# Side-chain replacements in a nanobody against a DUF1476 domain-containing protein

The target is a bacterial DUF1476 domain-containing protein: MSLDEFREREKAFEAKYLHDEELVFKIKIKQNRLFAAWAADLLGYKHKKAEDYINKIILIDLQQNKGETVLQTIILHLKEAKVQISEHRIHKEFERFYDLAHKAIMEKEEV

The starting nanobody, numbered sequentially along its chain, is: EVQLVESGGGTVQPGGSLRLSCEVSGTFFRILFIGWDRQAPGKQRELVATIIGRDYILYADSVKGRFAISRDKDKNTVYLEMNNLKPEDTAVYYCDVLSFNIISRKPRRSWGQGTQVTVSS

In silico complex, binder last:
């Protein structure tokens, strides 16, 4: 299988599963929960405080205030707390949580 | 396209209780989330309680422990039980729905006309 053939199969797979806007919403919520949990750990939040943080992040996402994204909000929180992590690394983690969320949601839909 | 009808608002004394309801009607839709926003005079609209999907329930900190959101078995009516009401809870309360049209396969965010809740001191 050529690299181009592999990339085309990957694109076709993604297109098939991203055409369902309901699945897109579920994946986004799951991604943001995972990302917020990761950020909560870096911020030193434990147990109930971590869960409260995650829930607040999801509420911000749902309110759709102008200029607020979950990604930008968490970047700001990590910078304000002086966590030693690059913005590039934070973006890579956000992408990784998309992949995990996508897998988790698609497995539930198949069951 | 869905239609939203809120009811149950009114005036109560501090410490009182009210139950809001929102009936969602229409054809060919599924609810992705449903909940309640409020807007007090001079303040921005804020989401105070929501149900995401089947059973993921979130509350704003200002109402946690006092408000309870629920929906009936057919999932077309959502309720907000408001207990131990405070003057700060005075606002117009709006049903807030993200619906998904199963024919067009597109999401749509909708708000009701609002119902007034007044907690007189």
């Amino acid at each position: 299988m050529s690299l181009d053939e592999f990339r085309e199969r990957e694109k076709a797979f993604e297109a098939k599963y991203l055409h369902d806007e309901e699945l897109v919403f579920k994946i986004k919520i799951k991604q943001n929960r995972l990302f917020a949990a990761w950020a909560a750990d870096l911020l030193g939040y434990k147990h109930k405080k971590a869960e409260d943080y995650i829930n607040k992040i999801i509420l911000i996402d749902l309110q759709q205030n102008k200029g607020e994204t979950v990604l930008q909000t968490i970047i700001l929180h990590l910078k304000e707390a002086k966590v030693q992590i690059s913005e590039h690394r934070i973006h890579k983690e956000f992408e990784r949580f998309y992949d995990l969320a996508h897998k988790a949601i698609m497995e539930k839909e198949e069951v | 396209e869905v239609q939203l009808v809120e009811s149950g608002g009114g005036t109560v004394q501090p410490g009182g209780s009210l139950r809001l309801s929102c009936e969602v009607s229409g054809t060919f839709f599924r609810i992705l989330f449903i909940g309640w926003d409020r807007q007090a005079p001079g303040k921005q609209r804020e989401l105070v309680a929501t149900i995401i999907g089947r059973d993921y329930i979130l509350y704003a900190d200002s109402v946690k422990g006092r408000f309870a959101i629920s929906r009936d078995k057919d999932k077309n009516t959502v309720y907000l039980e408001m207990n131990n009401l405070k003057p700060e809870d005075t606002a117009v309360y709006y049903c807030d729905v993200l619906s998904f049209n199963i024919i067009s396969r597109k999401p749509r965010r909708s708000w009701g006309q609002g119902t007034q809740v007044t907690v007189s001191s």

All structures and binding outcomes described here are computed predictions, not measurements.

## CDR1 and CDR2

The first candidate carries R30P and L32R in CDR1, and its predicted engagement of the target wanes sharply. In the starting design, which is the initial incumbent, R30 forms a salt bridge with target E22, and L32 rests against target E22 and F25. The candidate has no reliable pose. Losing the charge pair, constraining the loop with proline or bringing a charge to a nonpolar contact could each be responsible.

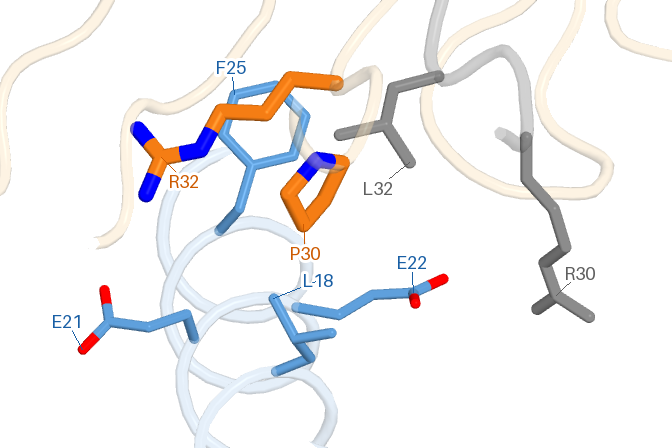
R30P and L32R near target L18, E21, E22 and F25, with old side chains gray, new ones orange and target residues blue. These views use one predicted model apiece and draw its polar contacts as dashes; only those that persist from model to model count as bonds in the text.

The L58G variant is expected to bind far worse. In the incumbent, this CDR2 leucine lies against target N55, I58 and L59. Glycine offers no side chain to cover that surface and loosens the backbone, which may be why no convincing complex emerges.

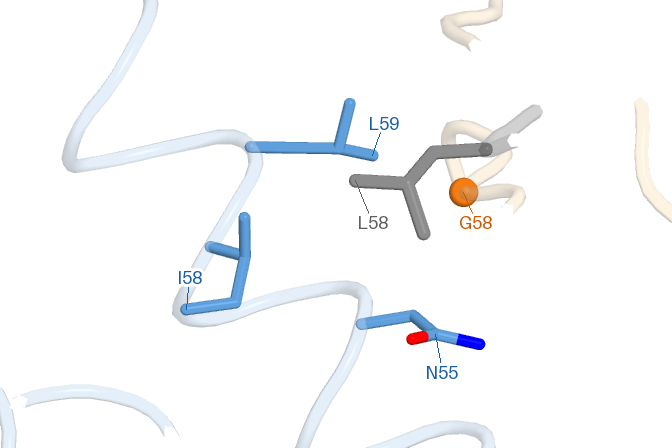
L58G beside target N55, I58 and L59.

Combining Y56W with S99T makes predicted binding little different. Binder Y56 hydrogen-bonds to target R33 and N55, whereas tryptophan gives up those bonds and spreads over target I29, R33 and I58, plausibly an even trade. Binder position 99 makes no lasting contact in either form, and neither replacement is kept.

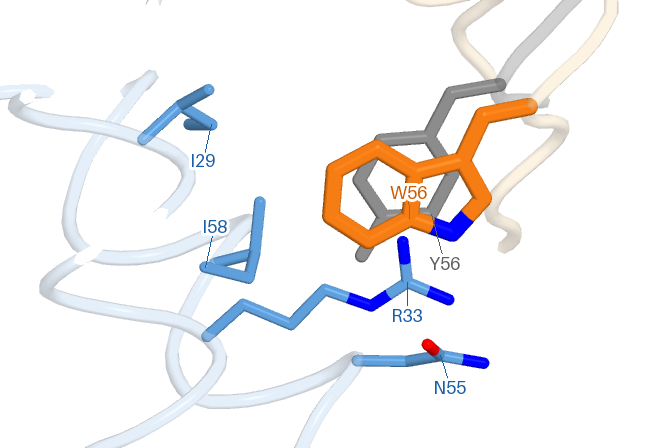
Y56W among target I29, R33, N55 and I58.

## The surface around target F25 and its margins

With L32T and L98S, modelled engagement falls steeply. Both binder leucines originally touch target F25. Threonine keeps that contact but loses target E22, while serine, in CDR3, has no steady partner. Smaller polar side chains probably cover the aromatic ring poorly, although their separate effects are unknown.

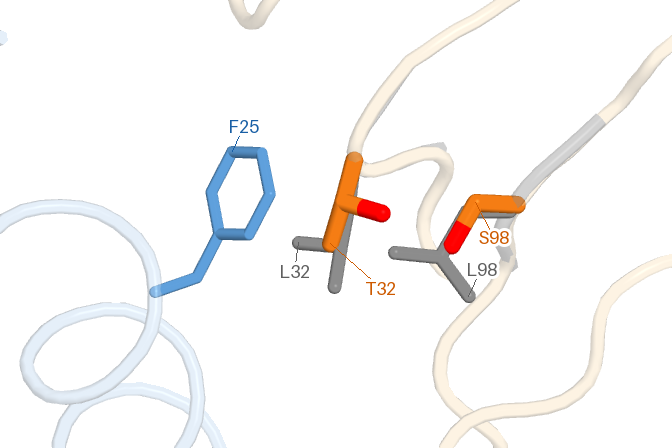
L32T and L98S around target F25, with the old binder superimposed on the new pose.

The variant carrying Y56W and R105Y is predicted to bind much worse. The tryptophan sits as before, while binder position 105 exchanges a salt bridge with target D20 for contact with target L18. Since Y56W is tolerated alongside S99T, suspicion falls on the lost charge pair.

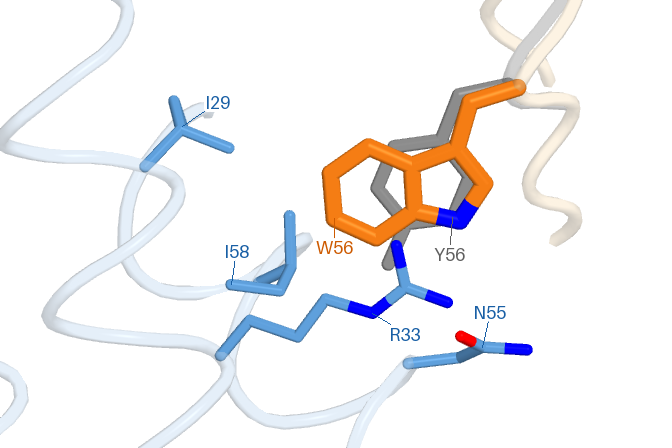
Y56W with target I29, R33, N55 and I58.

T50E and F100L together make computed binding far weaker. In the incumbent, T50 only grazes target L59 and L62, and F100 leans on target E21 and E22. The candidate cannot be placed with confidence. A carboxylate beside two leucines may be costly, as may the loss of the ring's broad surface.

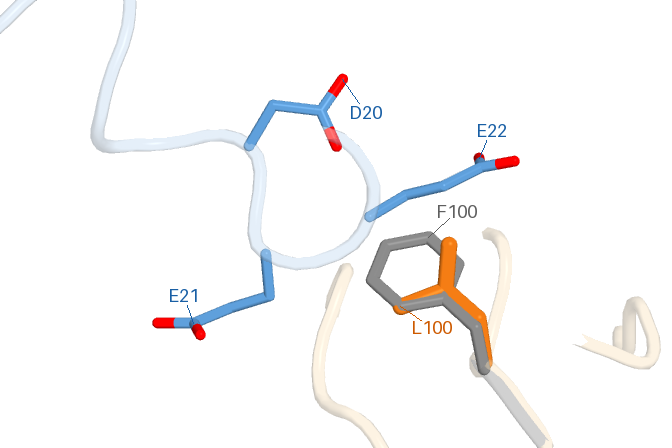
F100L near target D20, E21 and E22, with the variant overlaid on the incumbent's pose.

Predicted engagement by the L98M and R109W variant drops heavily. The replaced CDR3 residues have different roles: L98 touches target F25, and R109 hydrogen-bonds to the backbone of target L62. Tryptophan may be unable to reproduce that bond, but without a dependable pose the cause remains open.

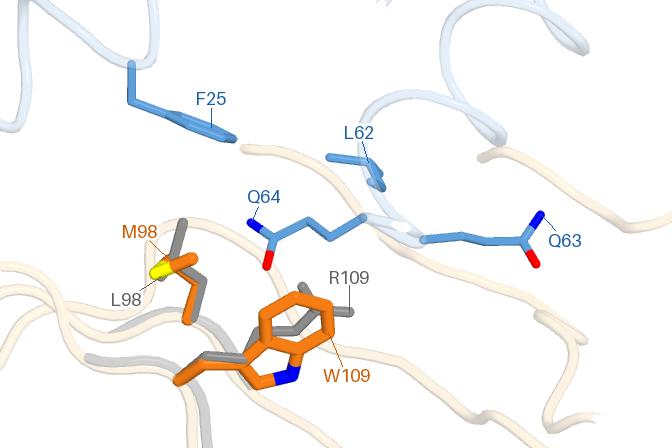
L98M and R109W near target F25, L62, Q63 and Q64, with the variant overlaid on the incumbent's pose.

The variant with Y56W alone is expected to bind about equally, and it is not retained. Hydrogen bonds to target R33 and N55 again give way to packing across target I29, R33 and I58. This neutral result suggests that S99T has little effect and that R105Y accounts for the loss in its pair.

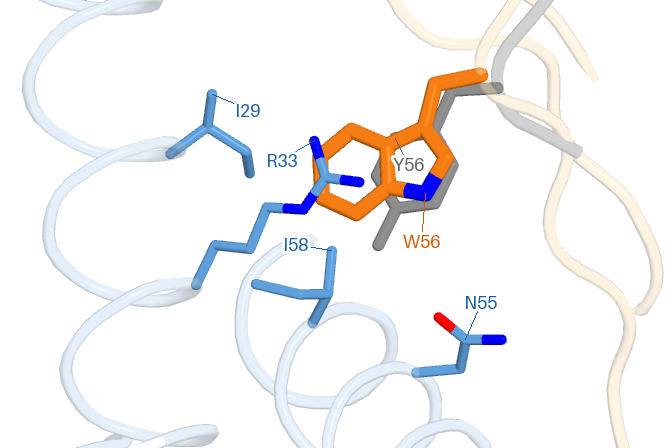
Y56W facing target I29, R33, N55 and I58.

## The hydrophobic patch at target I58, L59 and L62

I52D makes predicted binding far weaker. Binder I52, in CDR2, spans target F25 and L62, and the aspartate variant has no trustworthy pose. The likely reason is that a charged group must shed water to enter this site and finds no compensating partner there.

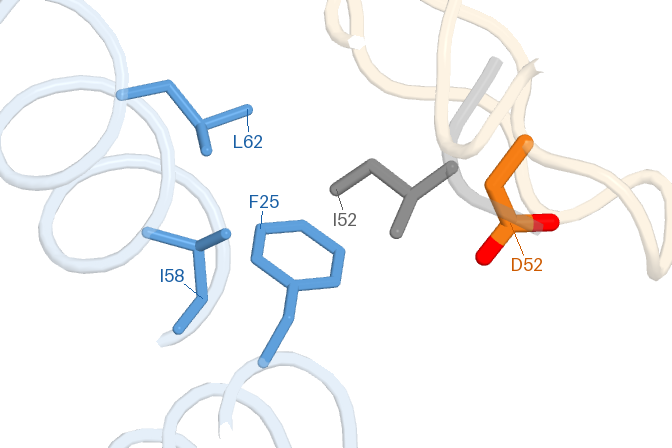
I52D near target F25, I58 and L62, with the variant overlaid on the incumbent's pose.

With L58I and L98F, computed engagement declines greatly. In the incumbent, L58 meets target N55, I58 and L59, and L98 meets target F25. Both replacements preserve hydrophobicity, so shape may be the difficulty in this setting, but the complex is too uncertain for contacts to explain the result.

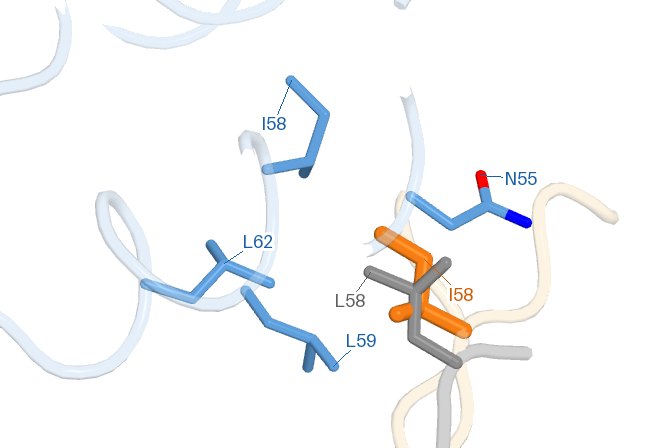
L58I beside target N55, I58, L59 and L62.

The F33L variant is predicted to bind better and becomes the incumbent. Phenylalanine at this CDR1 position touches target F25 and L62, whereas leucine keeps only the latter. Elsewhere, binder R54 gains contact with target E110, and binder R109 loses its bond to the backbone of target L62. The smaller side chain may let the nanobody settle differently, though the local contacts alone do not explain the gain.

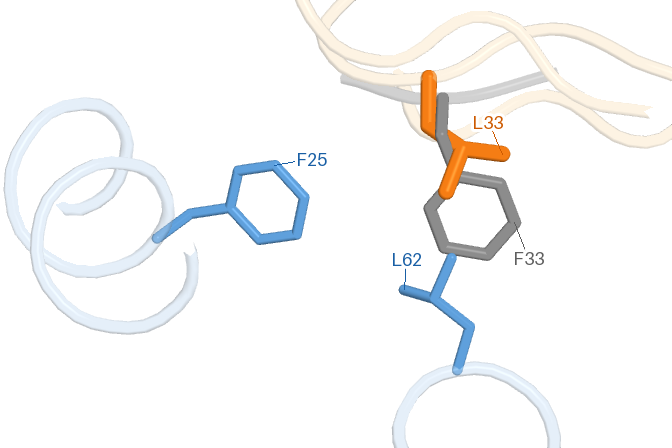
F33L next to target F25 and L62.

Adding I52Y and R109N makes modelled binding much weaker, with no credible pose. Binder I52 sits against target F25 and L62, while binder R109 now merely brushes target L62 and Q64. Crowding by the larger tyrosine is therefore plausible, although the pair does not isolate it.

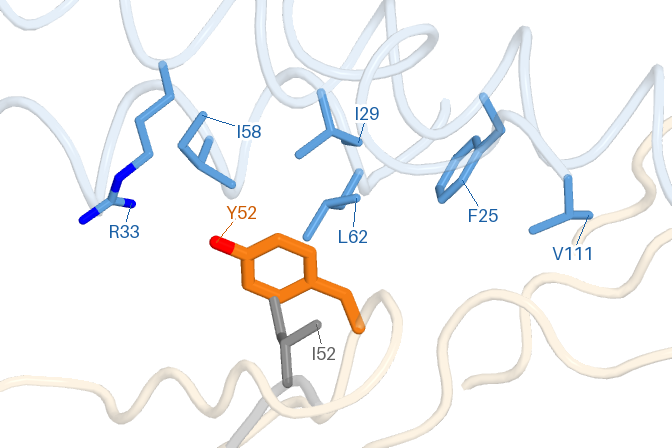
I52Y among target F25, I29, R33, I58, L62 and V111.

## CDR3 and the acidic stretch of the target

Predicted engagement intensifies with Y56W and P107V, and both join F33L in the incumbent. Binder W56 reaches target I29 while keeping contact with target R33 and I58, and here it preserves the hydrogen bond to target N55. Binder V107 still touches target E21 and adds a backbone hydrogen bond to it, consistent with valine having the amide hydrogen that proline lacks.

Nearby, binder R105 gains a backbone-to-backbone bond with target E21 and packing against target D20, and binder K106 settles against target E21. Binder I52, R54 and F100 lose contact with target F25, E110 and E21, respectively. The earlier neutrality of Y56W points toward P107V as the source of the gain, but neither is tested alone on this background.

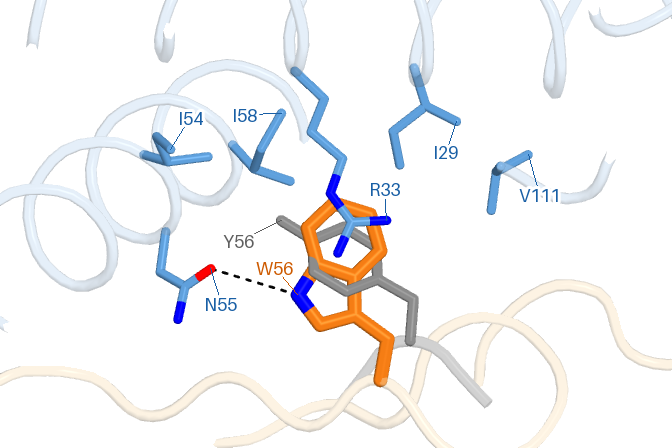
Y56W surrounded by target I29, R33, I54, N55, I58 and V111.

The L33M and F100N variant is expected to bind worse. In the current incumbent, L33 touches both target F25 and L62, and methionine retains only L62. Binder N100 stays against target E22 and adds a hydrogen bond to it, which apparently does not make up for the reduced nonpolar contact.

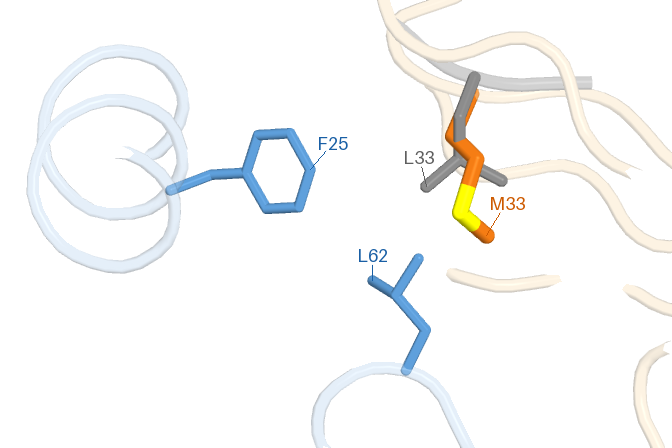
L33M next to target F25 and L62.

R30S with K106V makes predicted binding weaker. The salt bridges from binder R30 to target E22 and from binder K106 to target E21 both disappear. Serine finds no stable partner and valine scarcely reaches target E21, suggesting that this acidic stretch favors long, positively charged neighbors.

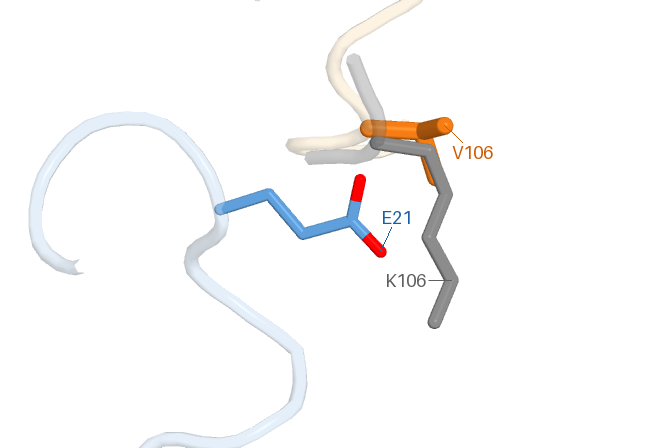
K106V beside target E21.

## CDR2 and the contacts with target F25

Modelled engagement persists essentially unchanged with W56Y and L58I, so the incumbent stands. Tyrosine keeps target R33 and the bond to target N55 but loses target I29 and I58. Isoleucine meets the same target residues as leucine, N55, I58 and L59, and binder I52 regains target F25. Isoleucine at binder position 58 thus appears acceptable in this context.

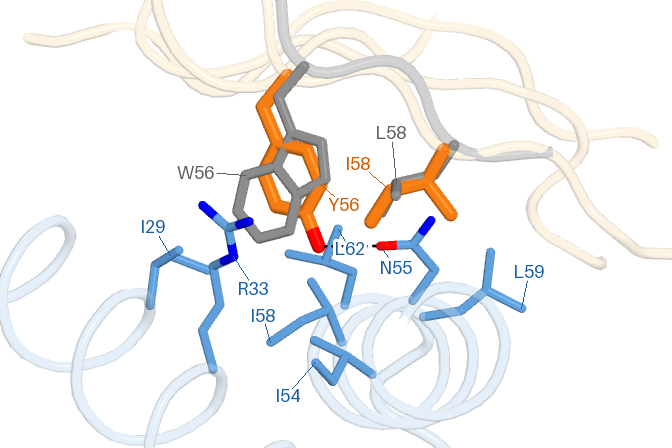
W56Y and L58I along target I29, R33, N55, I58 and L59.

The L32K and I52M variant is predicted to bind far worse and yields no reliable complex. In the incumbent, L32 contacts target E22 and F25, and I52 contacts target I29 and L62. Lysine might seem suited to the glutamate, but it may cover the neighboring ring poorly. Methionine could also fit less well than the branched isoleucine.

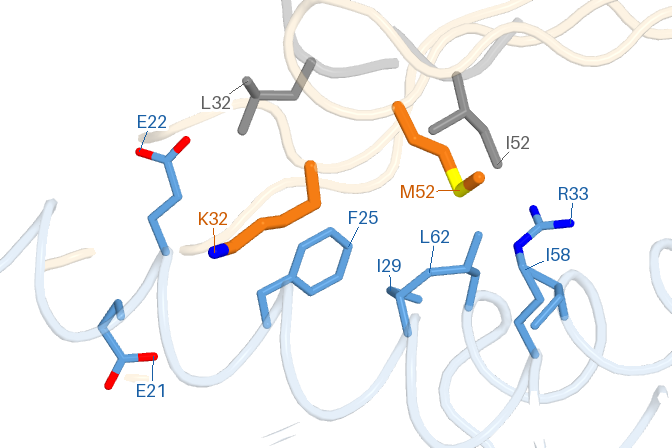
L32K and I52M near target E22, F25, I29 and L62.

L58V with L98F makes computed binding stronger, and both are carried forward. Valine keeps target N55 and L59 but releases target I58, while phenylalanine meets target F25, allowing contact between two aromatic rings. Binder V107 also reaches target F25 and binder R54 regains target E110, although binder I52 and R105 no longer pack against target L62 and D20, respectively. L98F accompanies a large loss when paired with L58I on the starting design, so its value probably depends on binder position 58 or on the intervening replacements.

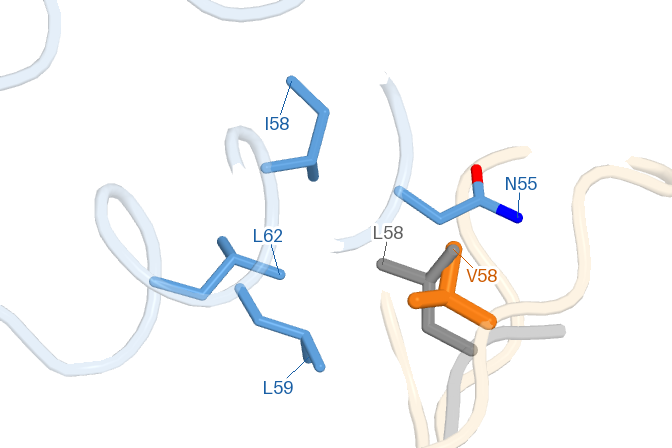
L58V beside target N55, I58, L59 and L62.

## The interface as a whole

The best design carries F33L, Y56W, L58V, L98F and P107V, and is predicted to bind far better than the starting nanobody, with a confidently modelled interface.

Its sequence is: EVQLVESGGGTVQPGGSLRLSCEVSGTFFRILLIGWDRQAPGKQRELVATIIGRDWIVYADSVKGRFAISRDKDKNTVYLEMNNLKPEDTAVYYCDVFSFNIISRKVRRSWGQGTQVTVSS

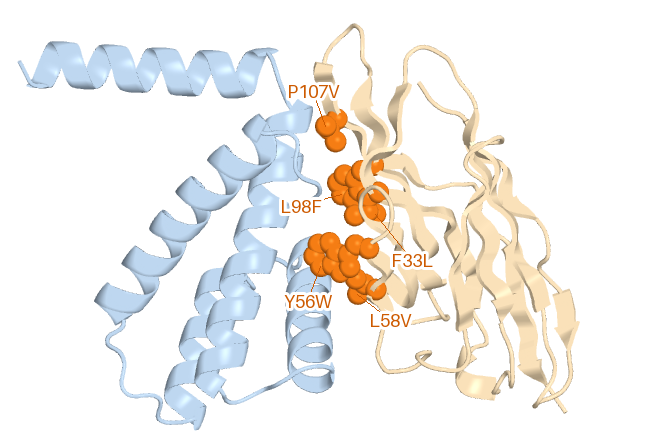
The whole complex, with the target pale blue, the binder pale orange and side chains that differ from the start as orange spheres.

The predictions favor a nonpolar center. Binder L32, L33, F98 and V107 surround target F25, while binder L33, V58 and framework L47 cover target L59 and L62. Binder position 56 accepts either tyrosine or tryptophan against target R33 and N55. Position 58 suits an aliphatic side chain whose best shape depends on context, and position 52 is best left as isoleucine, since every candidate altering it fares far worse.

Around this center, the predictions favor complementary charges. Binder R105, K106 and R30 pair with target D20, E21 and E22, respectively, supported by backbone hydrogen bonds from CDR3. Binder R54, D61 and K64 pair with target E110, K56 and D52, though no candidate tests their importance. The changes to avoid, on this largely paired evidence, are charged or small polar residues at the nonpolar contacts, glycine at binder position 58, and removal of the basic side chains facing the target's acidic stretch.